# Substitutions in a minibinder against a YlxR family protein

The target was a YlxR family protein from Bacillota.

Target sequence: MKKPVVRTCIACRQEKEKKQMLRIVRDKDGNIKLDFTGKASGRGAYICDDPACIEKCVRHKLIGRALNAPVSDEVYEYIAKEYAKSKN

Starting minibinder: GISQEEIDRIISATLDYLRSILDAESGKLSKYESIDDVKDDFSQRSLLWQDKNFPELLNGEPTEEQENKIKSILGDEMDKIVREYYKKYVEQ

This is the structural model for those sequences.
Amino acid sequence: MKKPVVRTCIACRQEKEKKQMLRIVRDKDGNIKLDFTGKASGRGAYICDDPACIEKCVRHKLIGRALNAPVSDEVYEYIAKEYAKSKN
Amino acid sequence: GISQEEIDRIISATLDYLRSILDAESGKLSKYESIDDVKDDFSQRSLLWQDKNFPELLNGEPTEEQENKIKSILGDEMDKIVREYYKKYVEQ
């Protein structure tokens, strides 16, 4: 059995299987979004598919540091809304 | 604020660390799905290392301008380094 591919969550800092995580991507145009395919081009970072990790990410503004880019409050609000929407 | 010397040291140390882990794992790079998959993994590991080794970045000591400068330089330079290794060990 092959070892699962793991990545570290930007919020809880624990290693989890990549397939069980959400990718946040900054594309070449500078747009930051949730990448549900895992294949969007650009810089990416991983976060647990867990409301607690999303909430911590938004509260502590973890995306800008993770993607080496300035990230506005509106983007964090957008990410939180997109996550909530994905659970409906 | 922090000094320009500390900014330069943080950037240099972080990029040196990225090169060190890419060197150590260069034989595994061909197993990644894409260059972006390599960037996602190795750049994130380098930034987590930076957090551990330079806690002043997390304490609010840098100005917003300094933080943006560090991010811009690291983003560009880390992308260049990963492309260098991907080209050498995956694309040839």

All structures and outcomes here were computed, and none was measured experimentally.

## S72T

As a result of S72T, predicted affinity rose. In binder helix 4, serine had made no lasting contact, whereas threonine grazed target loop residues N68 and P70. Binder N68 also settled against target P70, and binder Q44 against target T8. The extra methyl group may have improved how the helices sat. This variant became the running best.

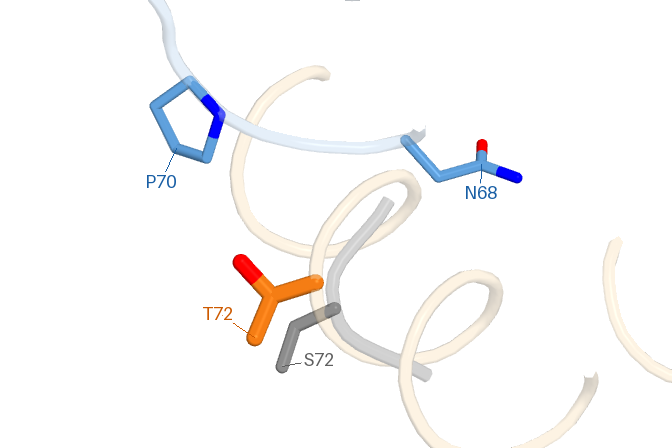
S72T beside target N68 and P70, with the old side chain gray, the new one orange and target residues blue. Dashes in these pictures mark polar contacts in a single prediction; the text counts only contacts that most of the models share.

## D41Q/L47I

The prediction for D41Q/L47I was greatly reduced binding. In binder helix 2, Q41 still lay against target R7, but without a complementary charge. Binder I47 touched target R65 in place of A66 and N68, and salt bridges to target K18 and R43 disappeared elsewhere. Either substitution could have been responsible, and neither was kept.

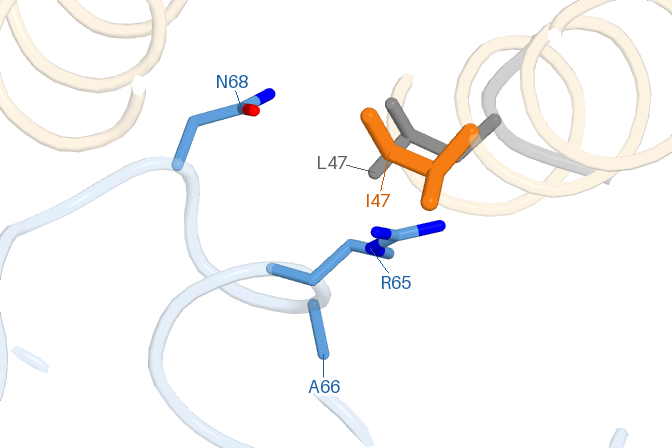
L47I with target R65, A66 and N68.

## K39G/K71L

K39G/K71L produced tighter predicted binding. In helix 4, binder L71 kept lysine's contacts with target G64, N68 and A69 and added R65. In helix 2, binder G39 only brushed target R43, where lysine had lacked a steady partner. Removing two positive charges plausibly suited this arginine-rich surface, though their contributions could not be separated. Both joined the running best.

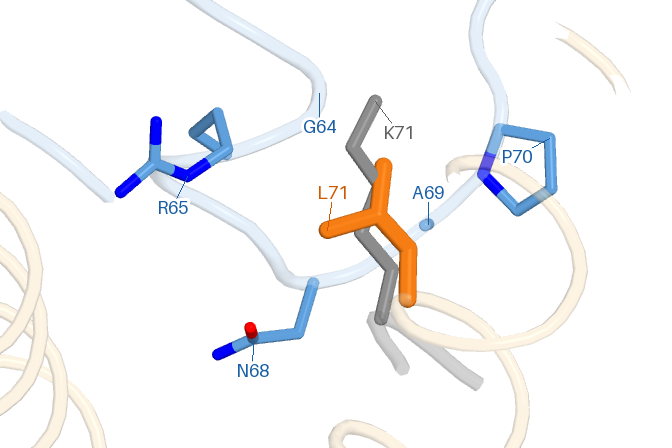
K71L with target G64, R65, N68, A69 and P70.

## N68Q/T72S

The effect of N68Q/T72S on modelled binding was negative. In helix 4, binder Q68 still rested on target P70, and S72 skimmed the same loop as threonine had. New hydrogen bonds even appeared elsewhere, so the contacts did not explain the loss. Undoing S72T may have contributed. The pair was dropped.

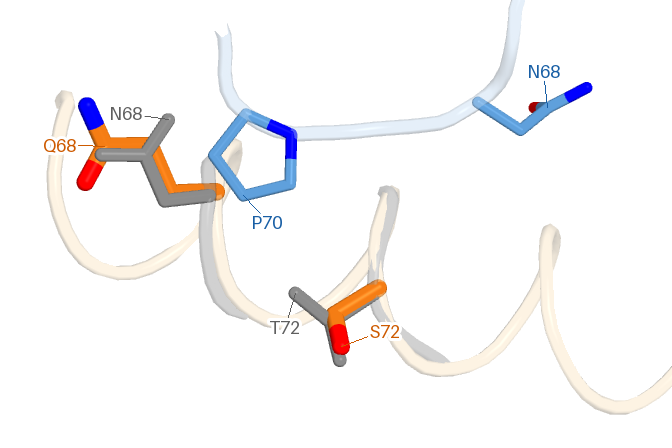
N68Q/T72S beside target N68 and P70.

## Q44M

With Q44M, predicted affinity fell. Binder Q44, in helix 2, had lain against target R7 and T8 and hydrogen-bonded to the T8 backbone. Methionine touched target T8 and I10 but lacked the amide for that bond, a likely reason for the decline. Binder D51 also lost its salt bridge to target R65. Glutamine stayed.

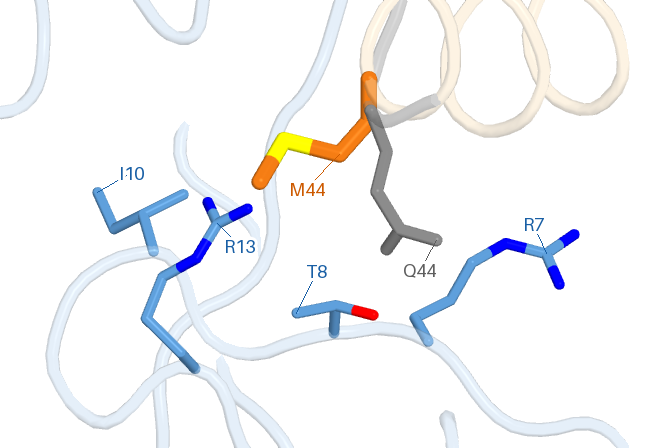
Q44M with target R7, T8, I10 and R13.

## G39Y/D40Q

For G39Y/D40Q, the prediction was sharply reduced binding. Binder D40, in helix 2, had formed a salt bridge with target R23 and hydrogen bonds with target Y46 and the G44 backbone. The variant could not be placed reliably on the target, leaving its contacts unknown. Lost charge, added bulk or both may have disrupted the fit, and the running best stood.

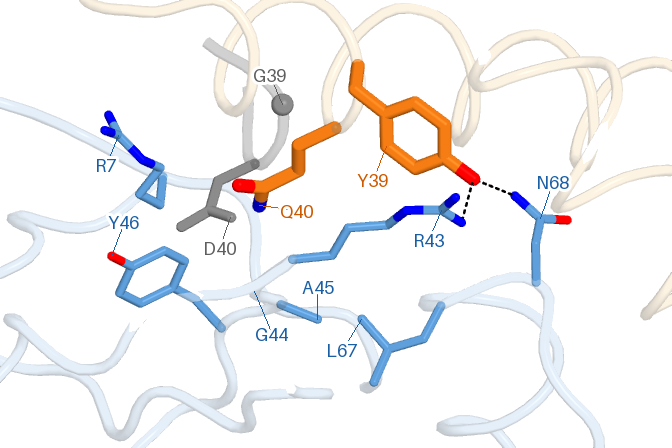
G39Y/D40Q with target residues including R43, G44 and Y46.

## S43D/M78Q

S43D/M78Q gave tighter computed binding. Both binder positions had been only marginally in contact. Now D43, in helix 2, formed a salt bridge with target R43, while Q78, in helix 4, hydrogen-bonded to target N68. Binder Q50 and L57 also engaged target R65. Either new polar pairing could have helped, and both substitutions entered the running best.

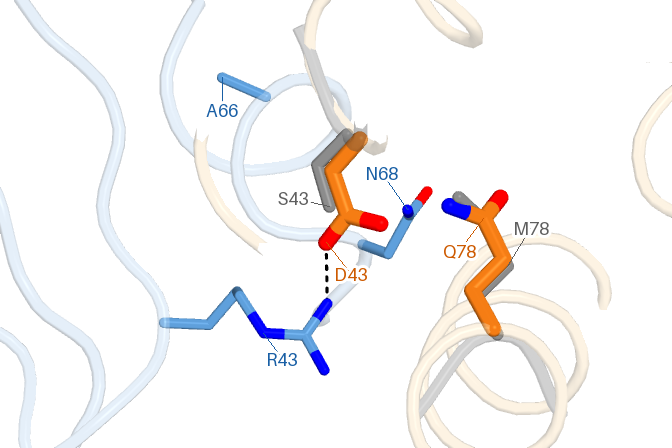
S43D/M78Q with target R43, A66 and N68.

## D40T

D40T had a negative effect on predicted binding. Threonine preserved the hydrogen bond to the target G44 backbone and the packing against G44 and Y46. It gave up the salt bridge to target R23 and the hydrogen bond to Y46, suggesting that a hydroxyl could do only part of the carboxylate's work. Aspartate was retained.

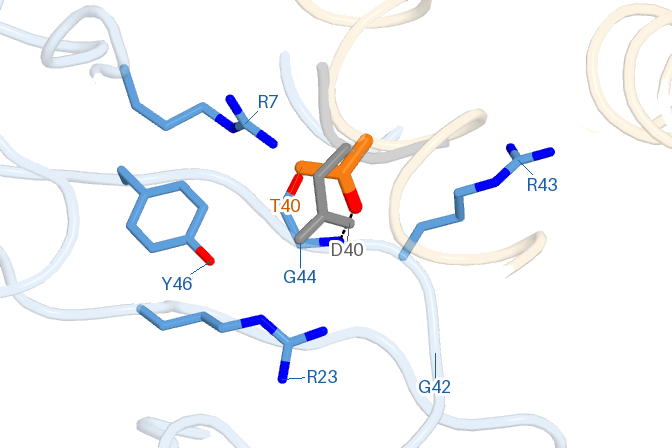
D40T with target residues including R23, G44 and Y46.

## D41Y/L74Y

As a result of D41Y/L74Y, much predicted affinity was lost. The binder's tyrosines kept their predecessors' partners, Y41 meeting target R7 and Y74 meeting target N68. However, binder Q44, L48 and L57 lost their packing against target R7, R13 and R65, respectively. The larger rings may have hindered close approach, and removing a negative charge may have added to the cost. Neither was kept.

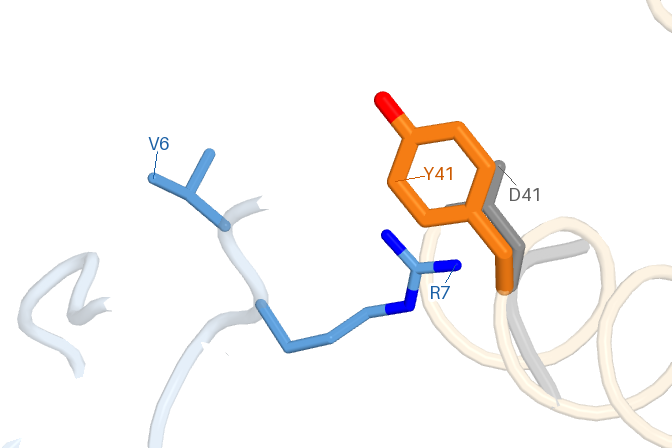
D41Y beside target V6 and R7.

## L47Y

The prediction for L47Y was essentially unchanged binding. In binder helix 2, tyrosine kept leucine's contacts with target R65 and A66 and added packing and a hydrogen bond to target R13. Meanwhile, binder L71 lost contact with target P70, perhaps offsetting that gain. The running best kept leucine.

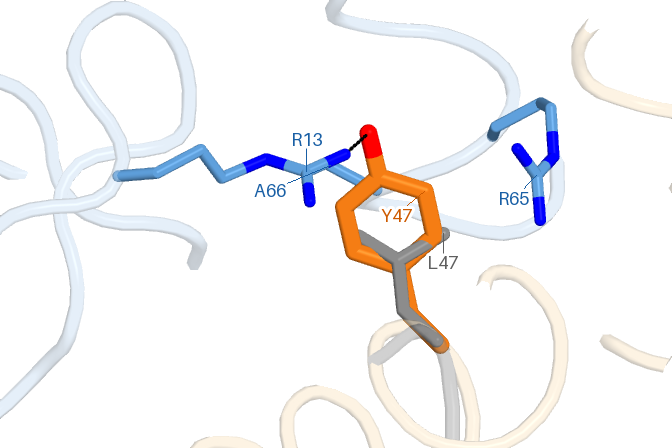
L47Y with target R13, R65 and A66.

## D40T/D51Q

D40T/D51Q produced far weaker modelled binding. Binder T40 again lacked the salt bridge to target R23. Farther along helix 2, Q51 offered a hydrogen bond to target R13 where aspartate had formed salt bridges with R13 and R65. The pair fared worse than D40T alone, suggesting that the charge at binder position 51 mattered too. Both were discarded.

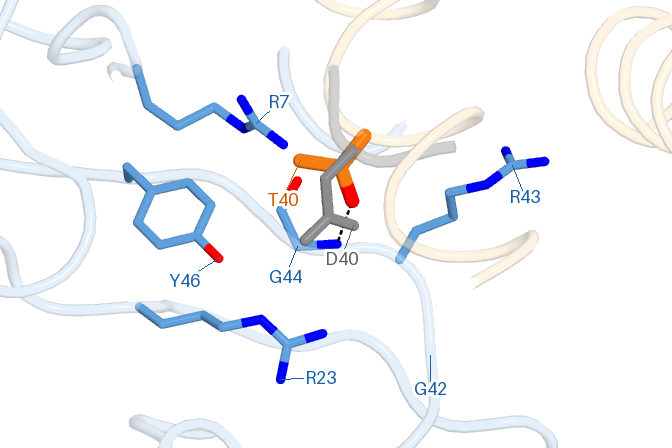
D40T with target residues including R7, R23, G44 and Y46.

## Q78R

The effect of Q78R on predicted binding was strongly negative. This helix 4 position lost its hydrogen bond to target N68 and placed a positive charge against target R43, which also lost its salt bridge with binder D43. Repulsion between the arginines probably contributed. Glutamine remained.

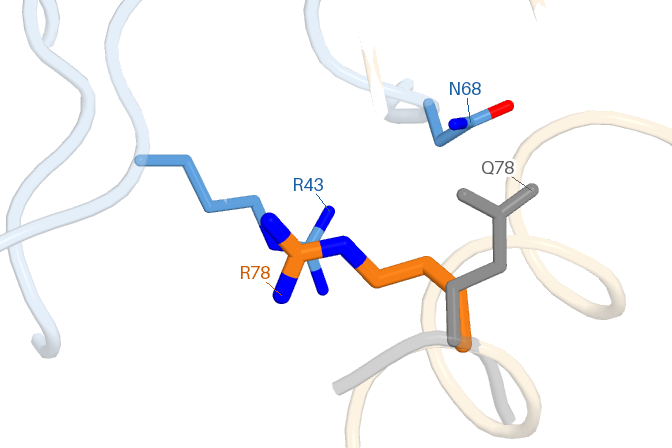
Q78R beside target R43 and N68.

## D40V

With D40V, computed affinity dropped steeply. Valine still rested against target G44 and Y46 but made none of aspartate's polar interactions, and binder D36 let go of target G42. Similarly shaped threonine had cost less, possibly because its hydroxyl preserved the bond to the target G44 backbone. The running best was unchanged.

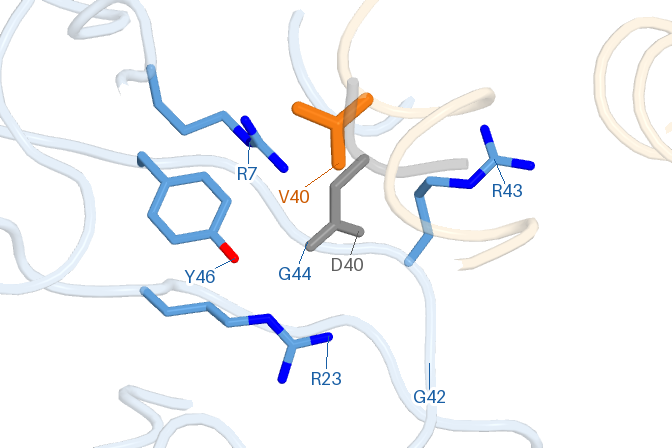
D40V with target residues including R23, G42, G44 and Y46.

## E33Q/D43E

E33Q/D43E was predicted to reduce binding. In a binder loop, Q33 left only a glancing contact where glutamate had formed a salt bridge with target K18. Binder E43 kept the bridge to target R43 but lost the packing, while binder L74 and Q78 disengaged from target N68. The missing charge or the longer side chain could have been responsible. Neither was adopted.

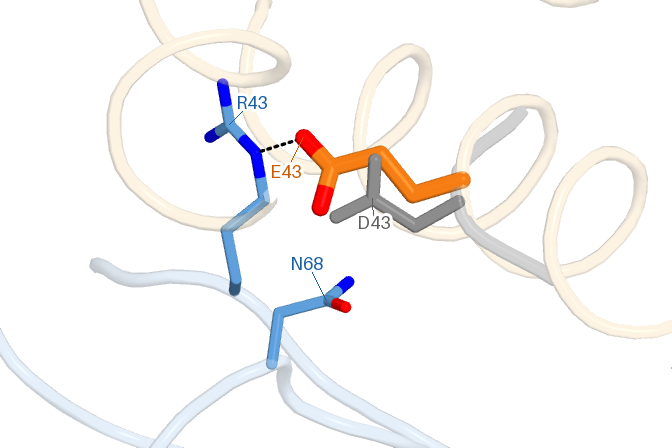
D43E beside target R43 and N68.

## D36Q/L57E

D36Q/L57E yielded weaker predicted binding. In helix 2, binder Q36 leaned on target S41, giving up aspartate's packing and backbone hydrogen bond at target G42. In helix 3, binder E57 found no stable partner, whereas leucine had lain against target R65. An acid introduced near an arginine thus did not guarantee a salt bridge. The pair was set aside, its separate effects unknown.

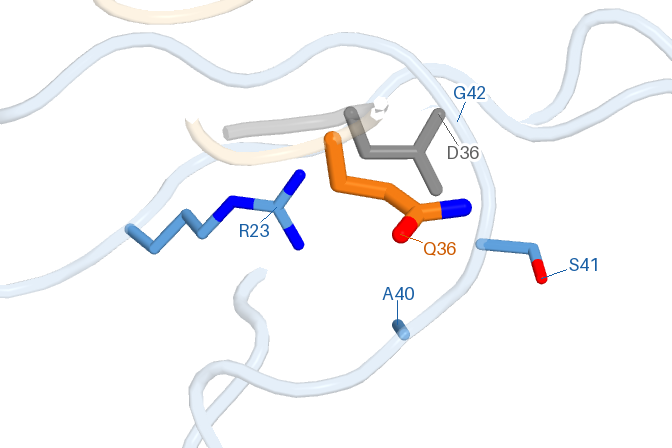
D36Q with target R23, A40, S41 and G42.

## D40N

D40N had a strongly negative effect on modelled binding. Asparagine kept the hydrogen bond to the target G44 backbone and touched target R43, but lost R23 and Y46. Because it is nearly aspartate's size, this pointed to a need for the carboxylate itself. Threonine, also neutral, may have fared better by staying against target Y46. Aspartate stayed.

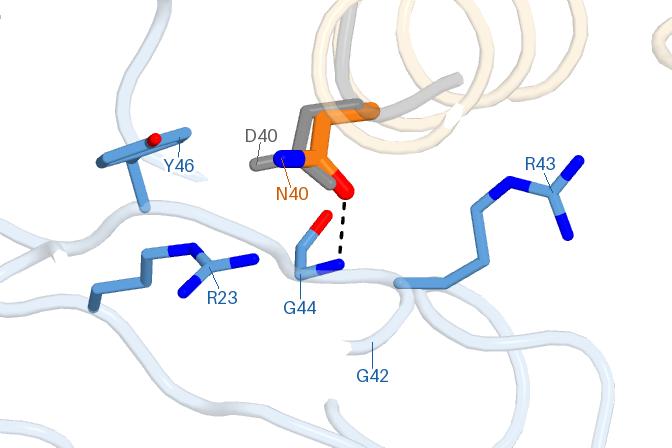
D40N with target residues including R23, R43, G44 and Y46.

## S72T/K39G/K71L/S43D/M78Q

The overall best design carried these five substitutions. It was predicted to bind far better than the starting design, with a confidently modelled interface.

Final sequence: GISQEEIDRIISATLDYLRSILDAESGKLSKYESIDDVGDDFDQRSLLWQDKNFPELLNGEPTEEQENKILTILGDEQDKIVREYYKKYVEQ

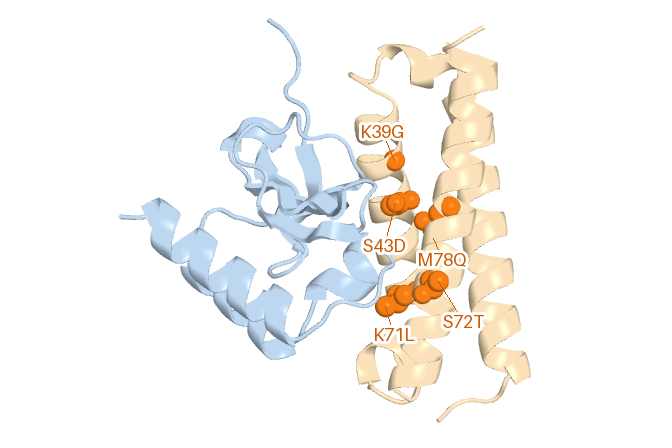
The final complex, with the target pale blue, the binder pale orange and side chains differing from the start as orange spheres.

## What this target wants from a binder

The predictions favored an acidic helix 2 facing the target's basic residues. Binder D40 had the clearest support: it linked target R23, G44 and Y46, and every variant replacing it fared worse. Binder D51 paired with target R13 and R65, and binder D43 with target R43. Keeping binder E33, D36 and D41 also appeared favorable, although they changed only in paired substitutions. Binder D37 and D79 formed salt bridges but were never varied.

Around these charges, the models favored glutamine at binder positions 44 and 78, hydrogen-bonding to the target T8 backbone and to target N68. Against the target stretch from G64 to P70, the best design used leucines at binder positions 47, 57, 71 and 74, with threonine at 72. Tyrosine was tolerated at 47 without a gain.

The predictions argued against neutralizing the binder's interface acids, placing a positive charge beside target R43, trading the amide at binder position 44 for methionine, or introducing bulky rings at binder positions 41 and 74 together.